Shaping a minibinder for an ApeI dehydratase-like domain

This site poses a mixed chemical problem. An exposed strand edge offers backbone hydrogen bonds, while the helices beside it present greasy side chains bordered by charged ones. The target is an ApeI dehydratase-like domain-containing protein from Myxococcia, possibly just one domain of it, and the binder has 64 residues. All structures and binding outcomes here are computer predictions, not measurements.

Target sequence: MAVFSLERLVQSVTRQDQTSLDFCAKLHIPNDLLAFDGHFPDEPILPGIVQLQIVRELIEQQLDQTLTLHAVPKARMSQMVLPNDDIEIDVKLKHEDPNEQLDSPHYFAKVVIKKDDKIASRVRFLLKPNAV

Starting binder: MRSALEEAGGFSLLFEDGKVRVRFVLDGEEKEVIIDLKNREFTSNVDDAIAQEIVESYFRYLVR

Computed backbone of the complex, before any changes:
């Protein structure tokens, strides 16, 4: 059985404008995700690694392309994301030319996850298009 | 144990030479788990239970 389906979580996606890759997504975190199973017996929380996968899938959906996670230089989690939380994911996405961090074209994403109008997580991604 | 990365309040994940290096801070100490993707082995400076959960989460959620 799948851990989650992005379709079950996403409530809306909004682009800032047509010339930008930036977008904002609103999600609902269902209480029956397998990611919660056994994660704190009385206080289930959404693992940070699962948050990374959710964000990668959102970006892939917006770009209509699959991406390899090359690096997460920084992830900070200042609030726990809980079952039944509504969250807002703000993605600022740039297409970058080859550089010292990655010698092929790639994406750099700066991501903020909020709940109750407060920051829950900040993540930075280096994402590589899957070849061919 | 299962929430070492959440307890730490953050982490980094870097790919190098067929390995994934997960770094985080617990109790003011720098911790890391290094996952050898080819051999499906790991090394770490944390309890094995903590490392195993991180490795399992990596393969379950981040590998396609």

The binder's first strand pairs with the target's V72 and A75, and its two helices flank the target's I49. Each variant replaces binder residues in the baseline, the best design so far.

With F11W/R60I, the binder is expected to bind far less tightly. F11, on the first strand, normally nestles against the target's G48, L52, A75 and M77, while R60, on the second helix, only grazes the target's V3. The variant has no reliable pose, so neither replacement can be singled out.

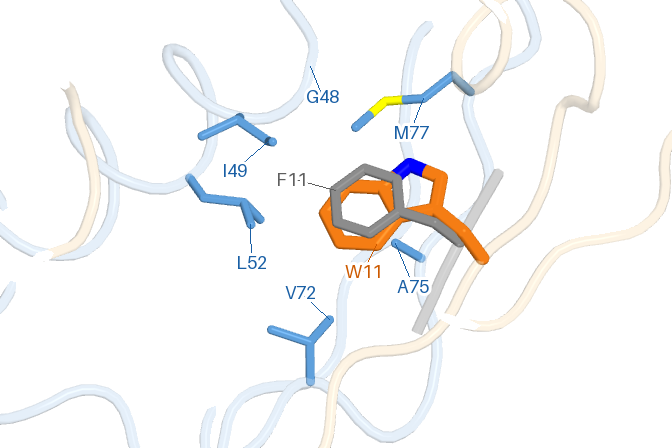
F11W beside the target's G48, L52, A75 and M77, with the old side chain gray, the new one orange and target residues blue. These views use one predicted model apiece and draw its polar contacts as dashes; some don't hold up in repeat predictions, and the text doesn't count them.

For R2Q/E6A, predicted binding falls far below the baseline. Q2, in the opening loop, gains contact with the target's H39 and F40. In the first helix, however, alanine gives up E6's packing on the target's I45 and P47 and its hydrogen bond to the G48 backbone. Losing that polar anchor is a plausible cause.

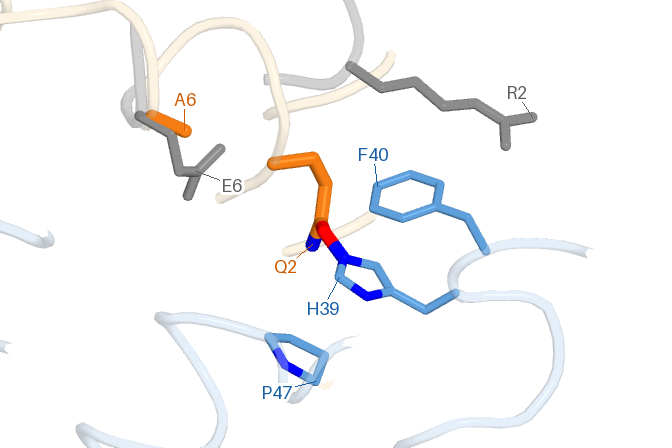
R2Q/E6A near the target's H39, F40 and P47, with the old binder laid onto the new pose.

If the binder acquires L13I/Y61D, the modelled complex is much less stable. L13 lies against the target's V72, and Y61, on the second helix, covers the target's V3, A35, I49 and V50. No dependable pose emerges, though a carboxylate would be expected to suit that greasy patch poorly.

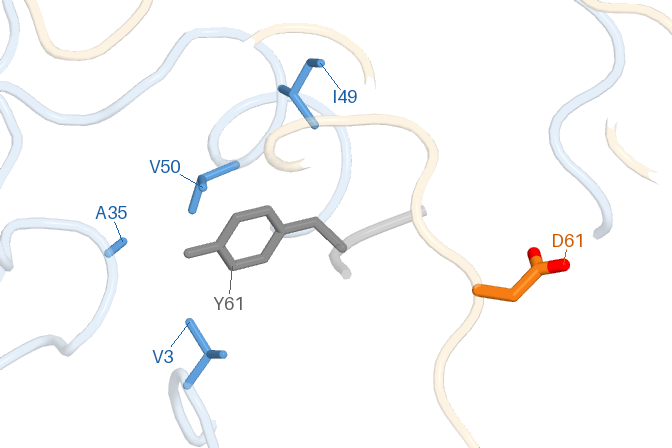
Y61D by the target's V3, A35, I49 and V50, with the variant laid onto the earlier pose.

The prediction for F11V/R64W is that binding drops sharply. Valine has less reach than F11, and tryptophan cannot make the salt bridge between the terminal R64 and the target's E60. Either could matter, but the pose is too uncertain to tell.

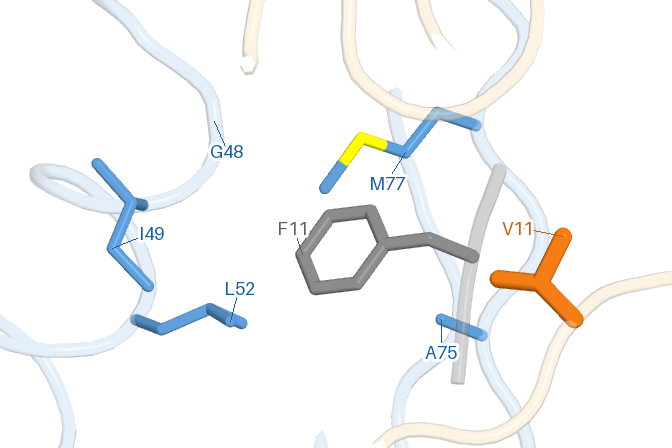
F11V among the target's G48, L52, A75 and M77.

Next comes M1P/E6D/S57V, and predicted affinity worsens. P1 brushes the target's F40, and V57, on the second helix, packs on the target's I49, which serine only skimmed. D6 keeps the bond to the target's G48 and adds one to H39, but leaves P47. The binder's F11 and L62 also lose some packing, which may outweigh the gains.

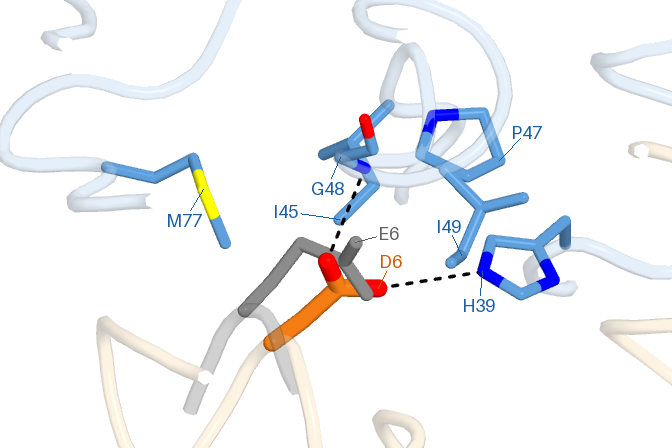
E6D near the target's H39, I45, P47 and G48.

With E6D/T43V, the binder is expected to bind more tightly. D6 retains glutamate's contacts with the target's I45, P47 and G48, while position 43, on the fourth strand, stays off the interface. The contacts do not explain the gain, but the shorter acid is evidently acceptable. Both replacements enter the baseline.

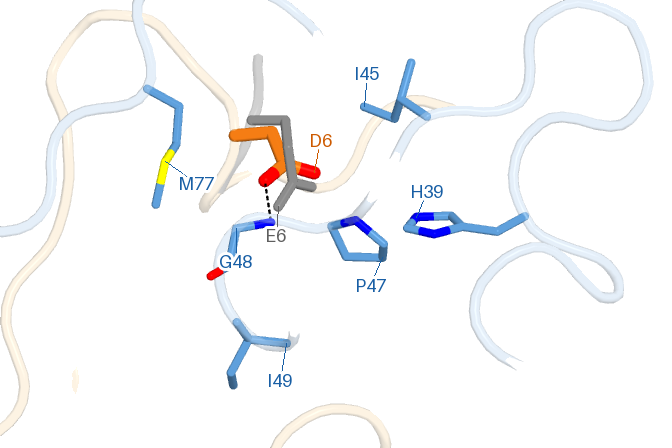
E6D against the target's I45, P47 and G48.

For G10E/N39T, computed binding shows a gain over the baseline. At the start of the first strand, E10 packs against the target's R76, which glycine hardly reached. An acid beside an arginine is a likely benefit, although the noncontacting loop replacement N39T may contribute. Both are carried forward.

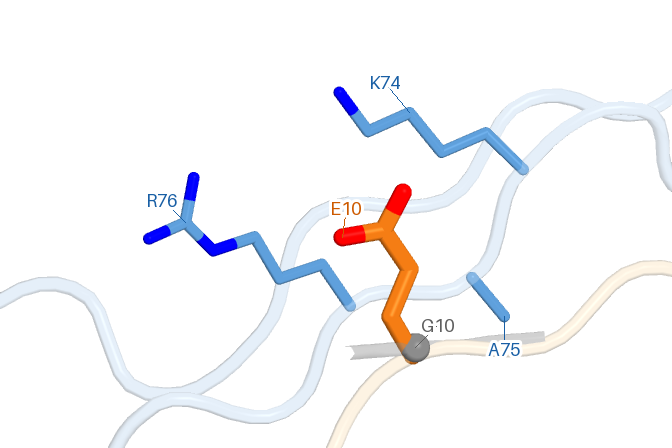
G10E beside the target's K74, A75 and R76.

Given M1P/S57V, the complex is predicted to be less stable. P1 only skims the target's F40, and V57 again presses on I49. Packing shifts around it: the binder's L5 and F11 gain the target's I49, while Y61 loses it and L62 leaves the target's L52. Valine may be displacing useful neighbors.

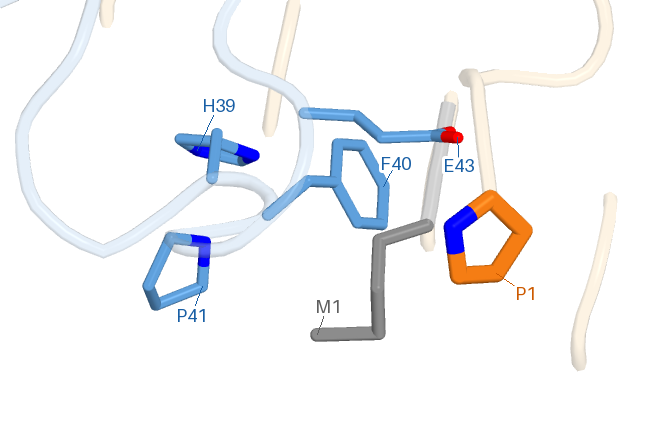
M1P near the target's H39, F40 and P41.

The call for S12L/L13V is a steep fall in predicted binding. Both strand positions keep their contacts, L12 with the target's P73 and V13 with V72, and the binder's R60 loses a hydrogen bond to the target's L34 backbone. This hardly explains so large a loss, though valine may fill the space less well than leucine.

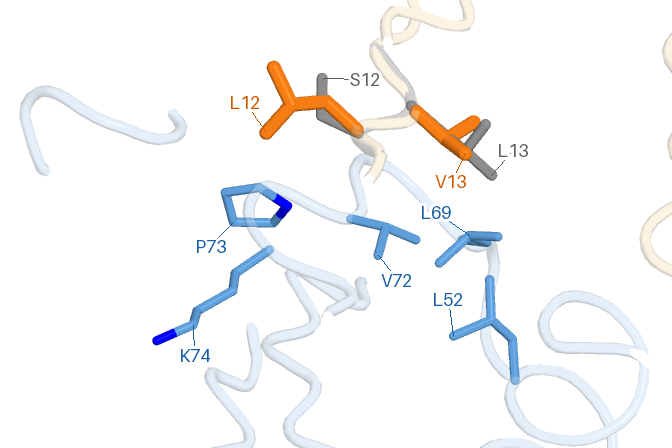
S12L/L13V near the target's L52, V72 and P73.

Under M1P/E30P/S57V, modelled affinity declines. P1 now packs on the target's F40 and V57 on I49, while P30, in the third strand, makes no steady contact. Proline could disturb that strand, but M1P and S57V have now lost together repeatedly, despite adding contacts.

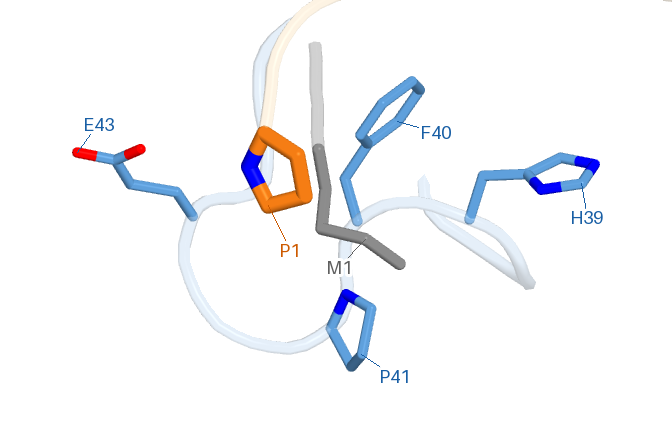
M1P beside the target's H39, F40 and P41.

With R60Y/R64Y, much weaker binding is expected. The binder's Y60 trades a hydrogen bond to the target's L34 backbone for packing on V3. Y64 merely grazes the target's Q53, giving up the salt bridge to the target's E60, and the binder's L62 loses its backbone bond to the target's R56. Rings seem poor substitutes along this polar rim.

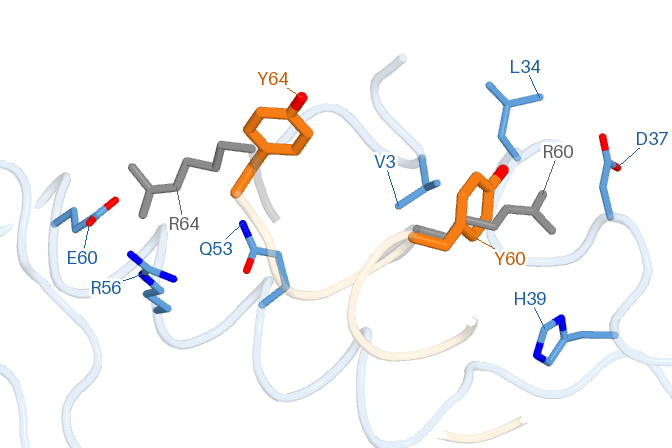
R60Y/R64Y near the target's V3, L34, Q53, R56 and E60.

For F42Y/Q52E, predicted binding is about level with the baseline, which is retained. Neither position, on the fourth strand and second helix respectively, steadily touches the target before or after. The binder's R60 loses its bond to the target's L34 here too, suggesting that this bond is dispensable.

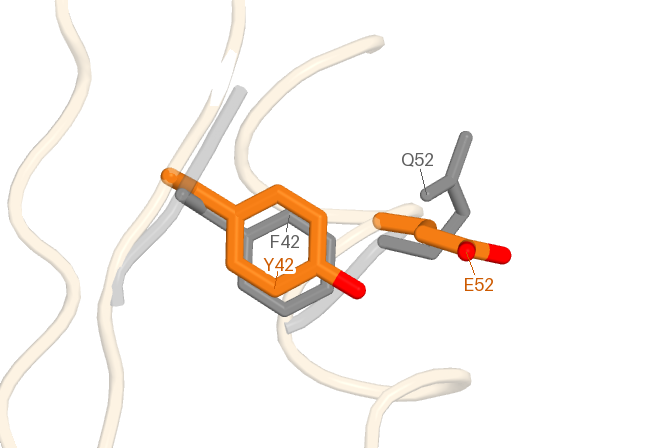
F42Y/Q52E, with no target residue close enough to be drawn.

Should the binder take on M1T/F11W, the computed complex is far less stable. T1, like methionine, makes only glancing contact. W11 keeps phenylalanine's partners and adds the target's G48 and I49. Both variants containing W11 fare badly, so the larger ring may crowd this pocket.

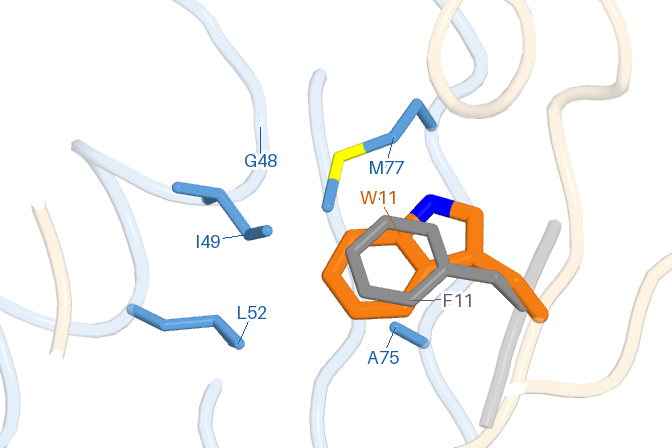
F11W among the target's G48, I49, L52, A75 and M77.

The prediction for M1P/Y58L/Y61H is that binding rises. On the second helix, L58 packs on the target's I49, which tyrosine scarcely touched, and H61 keeps the target's V3, I49 and V50 while releasing A35. The binder's L5 and F11 also gain I49, and L14 reaches the target's H70. P1 remains peripheral. Smaller side chains may seat the helix better, though no replacement is isolated. All three join the baseline, and the success with P1 shifts suspicion for the earlier losses toward S57V.

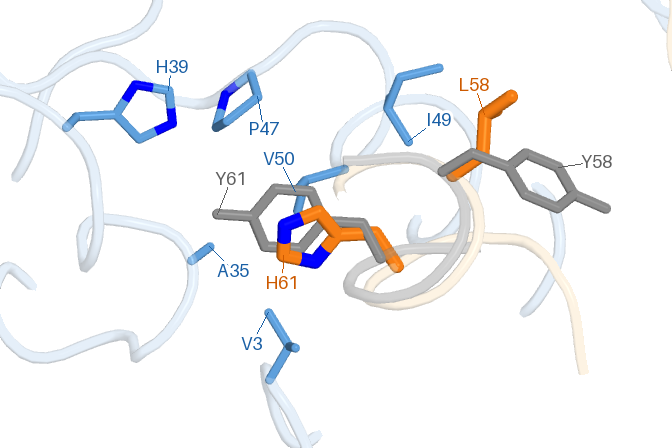
Y58L/Y61H around the target's V3, A35, I49 and V50.

Next is F11I/S12R, for which predicted affinity worsens. R12 rests on the target's P73 as serine did. I11 keeps its backbone bond and packing with the target's A75 but loses I49, L52 and M77, suggesting that isoleucine underfills the pocket.

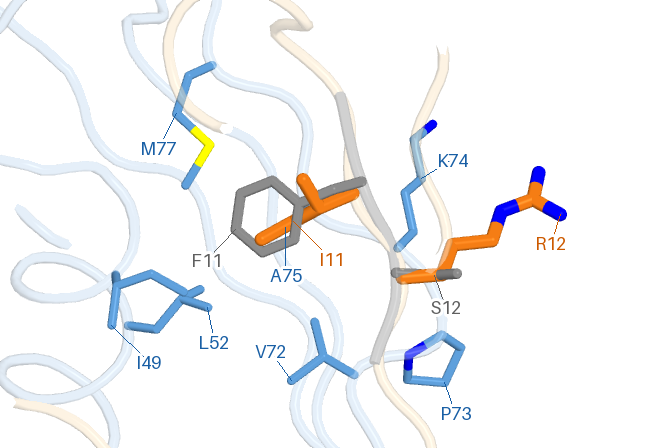
F11I/S12R near the target's L52, P73, A75 and M77.

With L13F/H61R, the binder is expected to bind less tightly. F13 reaches beyond the target's V72 to I49 and L52, and R61 leaves V3 while adding hydrogen bonds to the target's Q53 and R56. Meanwhile the binder's F11 and L58 lose the target's I49, so the larger residues may disrupt a better fit.

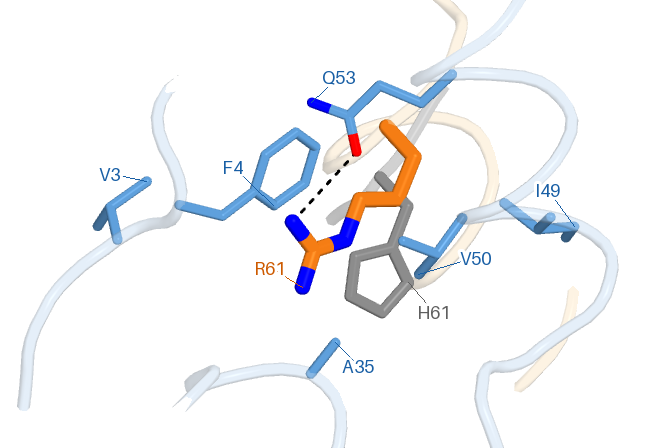
H61R near the target's V3, I49, V50 and Q53.

For L14F/R64Y, modelled binding falls short of the baseline. On the first strand, F14 shifts from the target's H70 to A71 and P73. Y64 forfeits the salt bridge to the target's E60, and the binder's L62 loses the target's I49, L52 and R56. Removing R64 ends a like-charge encounter with the target's R56, but that relief apparently does not compensate.

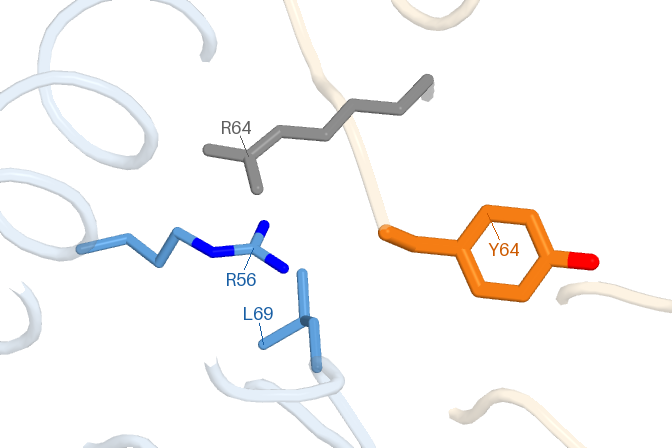
R64Y near the target's R56 and L69, with the old binder laid onto the new pose.

The best design carries M1P/E6D/G10E/N39T/T43V/Y58L/Y61H. It is predicted to bind far better than the start, with a confidently modelled interface in which E10 forms a salt bridge to the target's R76.

Final binder: PRSALDEAGEFSLLFEDGKVRVRFVLDGEEKEVIIDLKTREFVSNVDDAIAQEIVESLFRHLVR

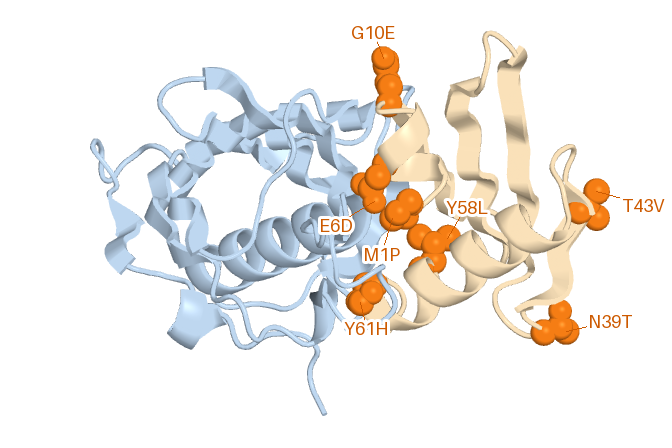
The final complex, with the target pale blue, the binder pale orange and side chains that differ from the start as orange spheres.

The predictions favor a binder whose residues 9 to 15 pair with the target's strand edge, with phenylalanine at 11 against the target's L52, A75 and M77 and leucine at 13 against V72. On the second helix, they favor L58, H61 and L62 around the target's I49. Polar anchors complete the fit: an acid at binder position 6 for the target's G48 backbone, glutamate at 10 for the target's R76, and arginine at 64 for the target's E60.

Because replacements came in groups, each preference is an inference. The predictions discourage tryptophan or branched aliphatic residues at binder position 11, alanine at 6, valine at 57, a charge at 61, replacing L13, and aromatic rings at 64. Added contacts often accompany weaker predicted binding here, so how well a side chain fits appears to matter more than how much it touches.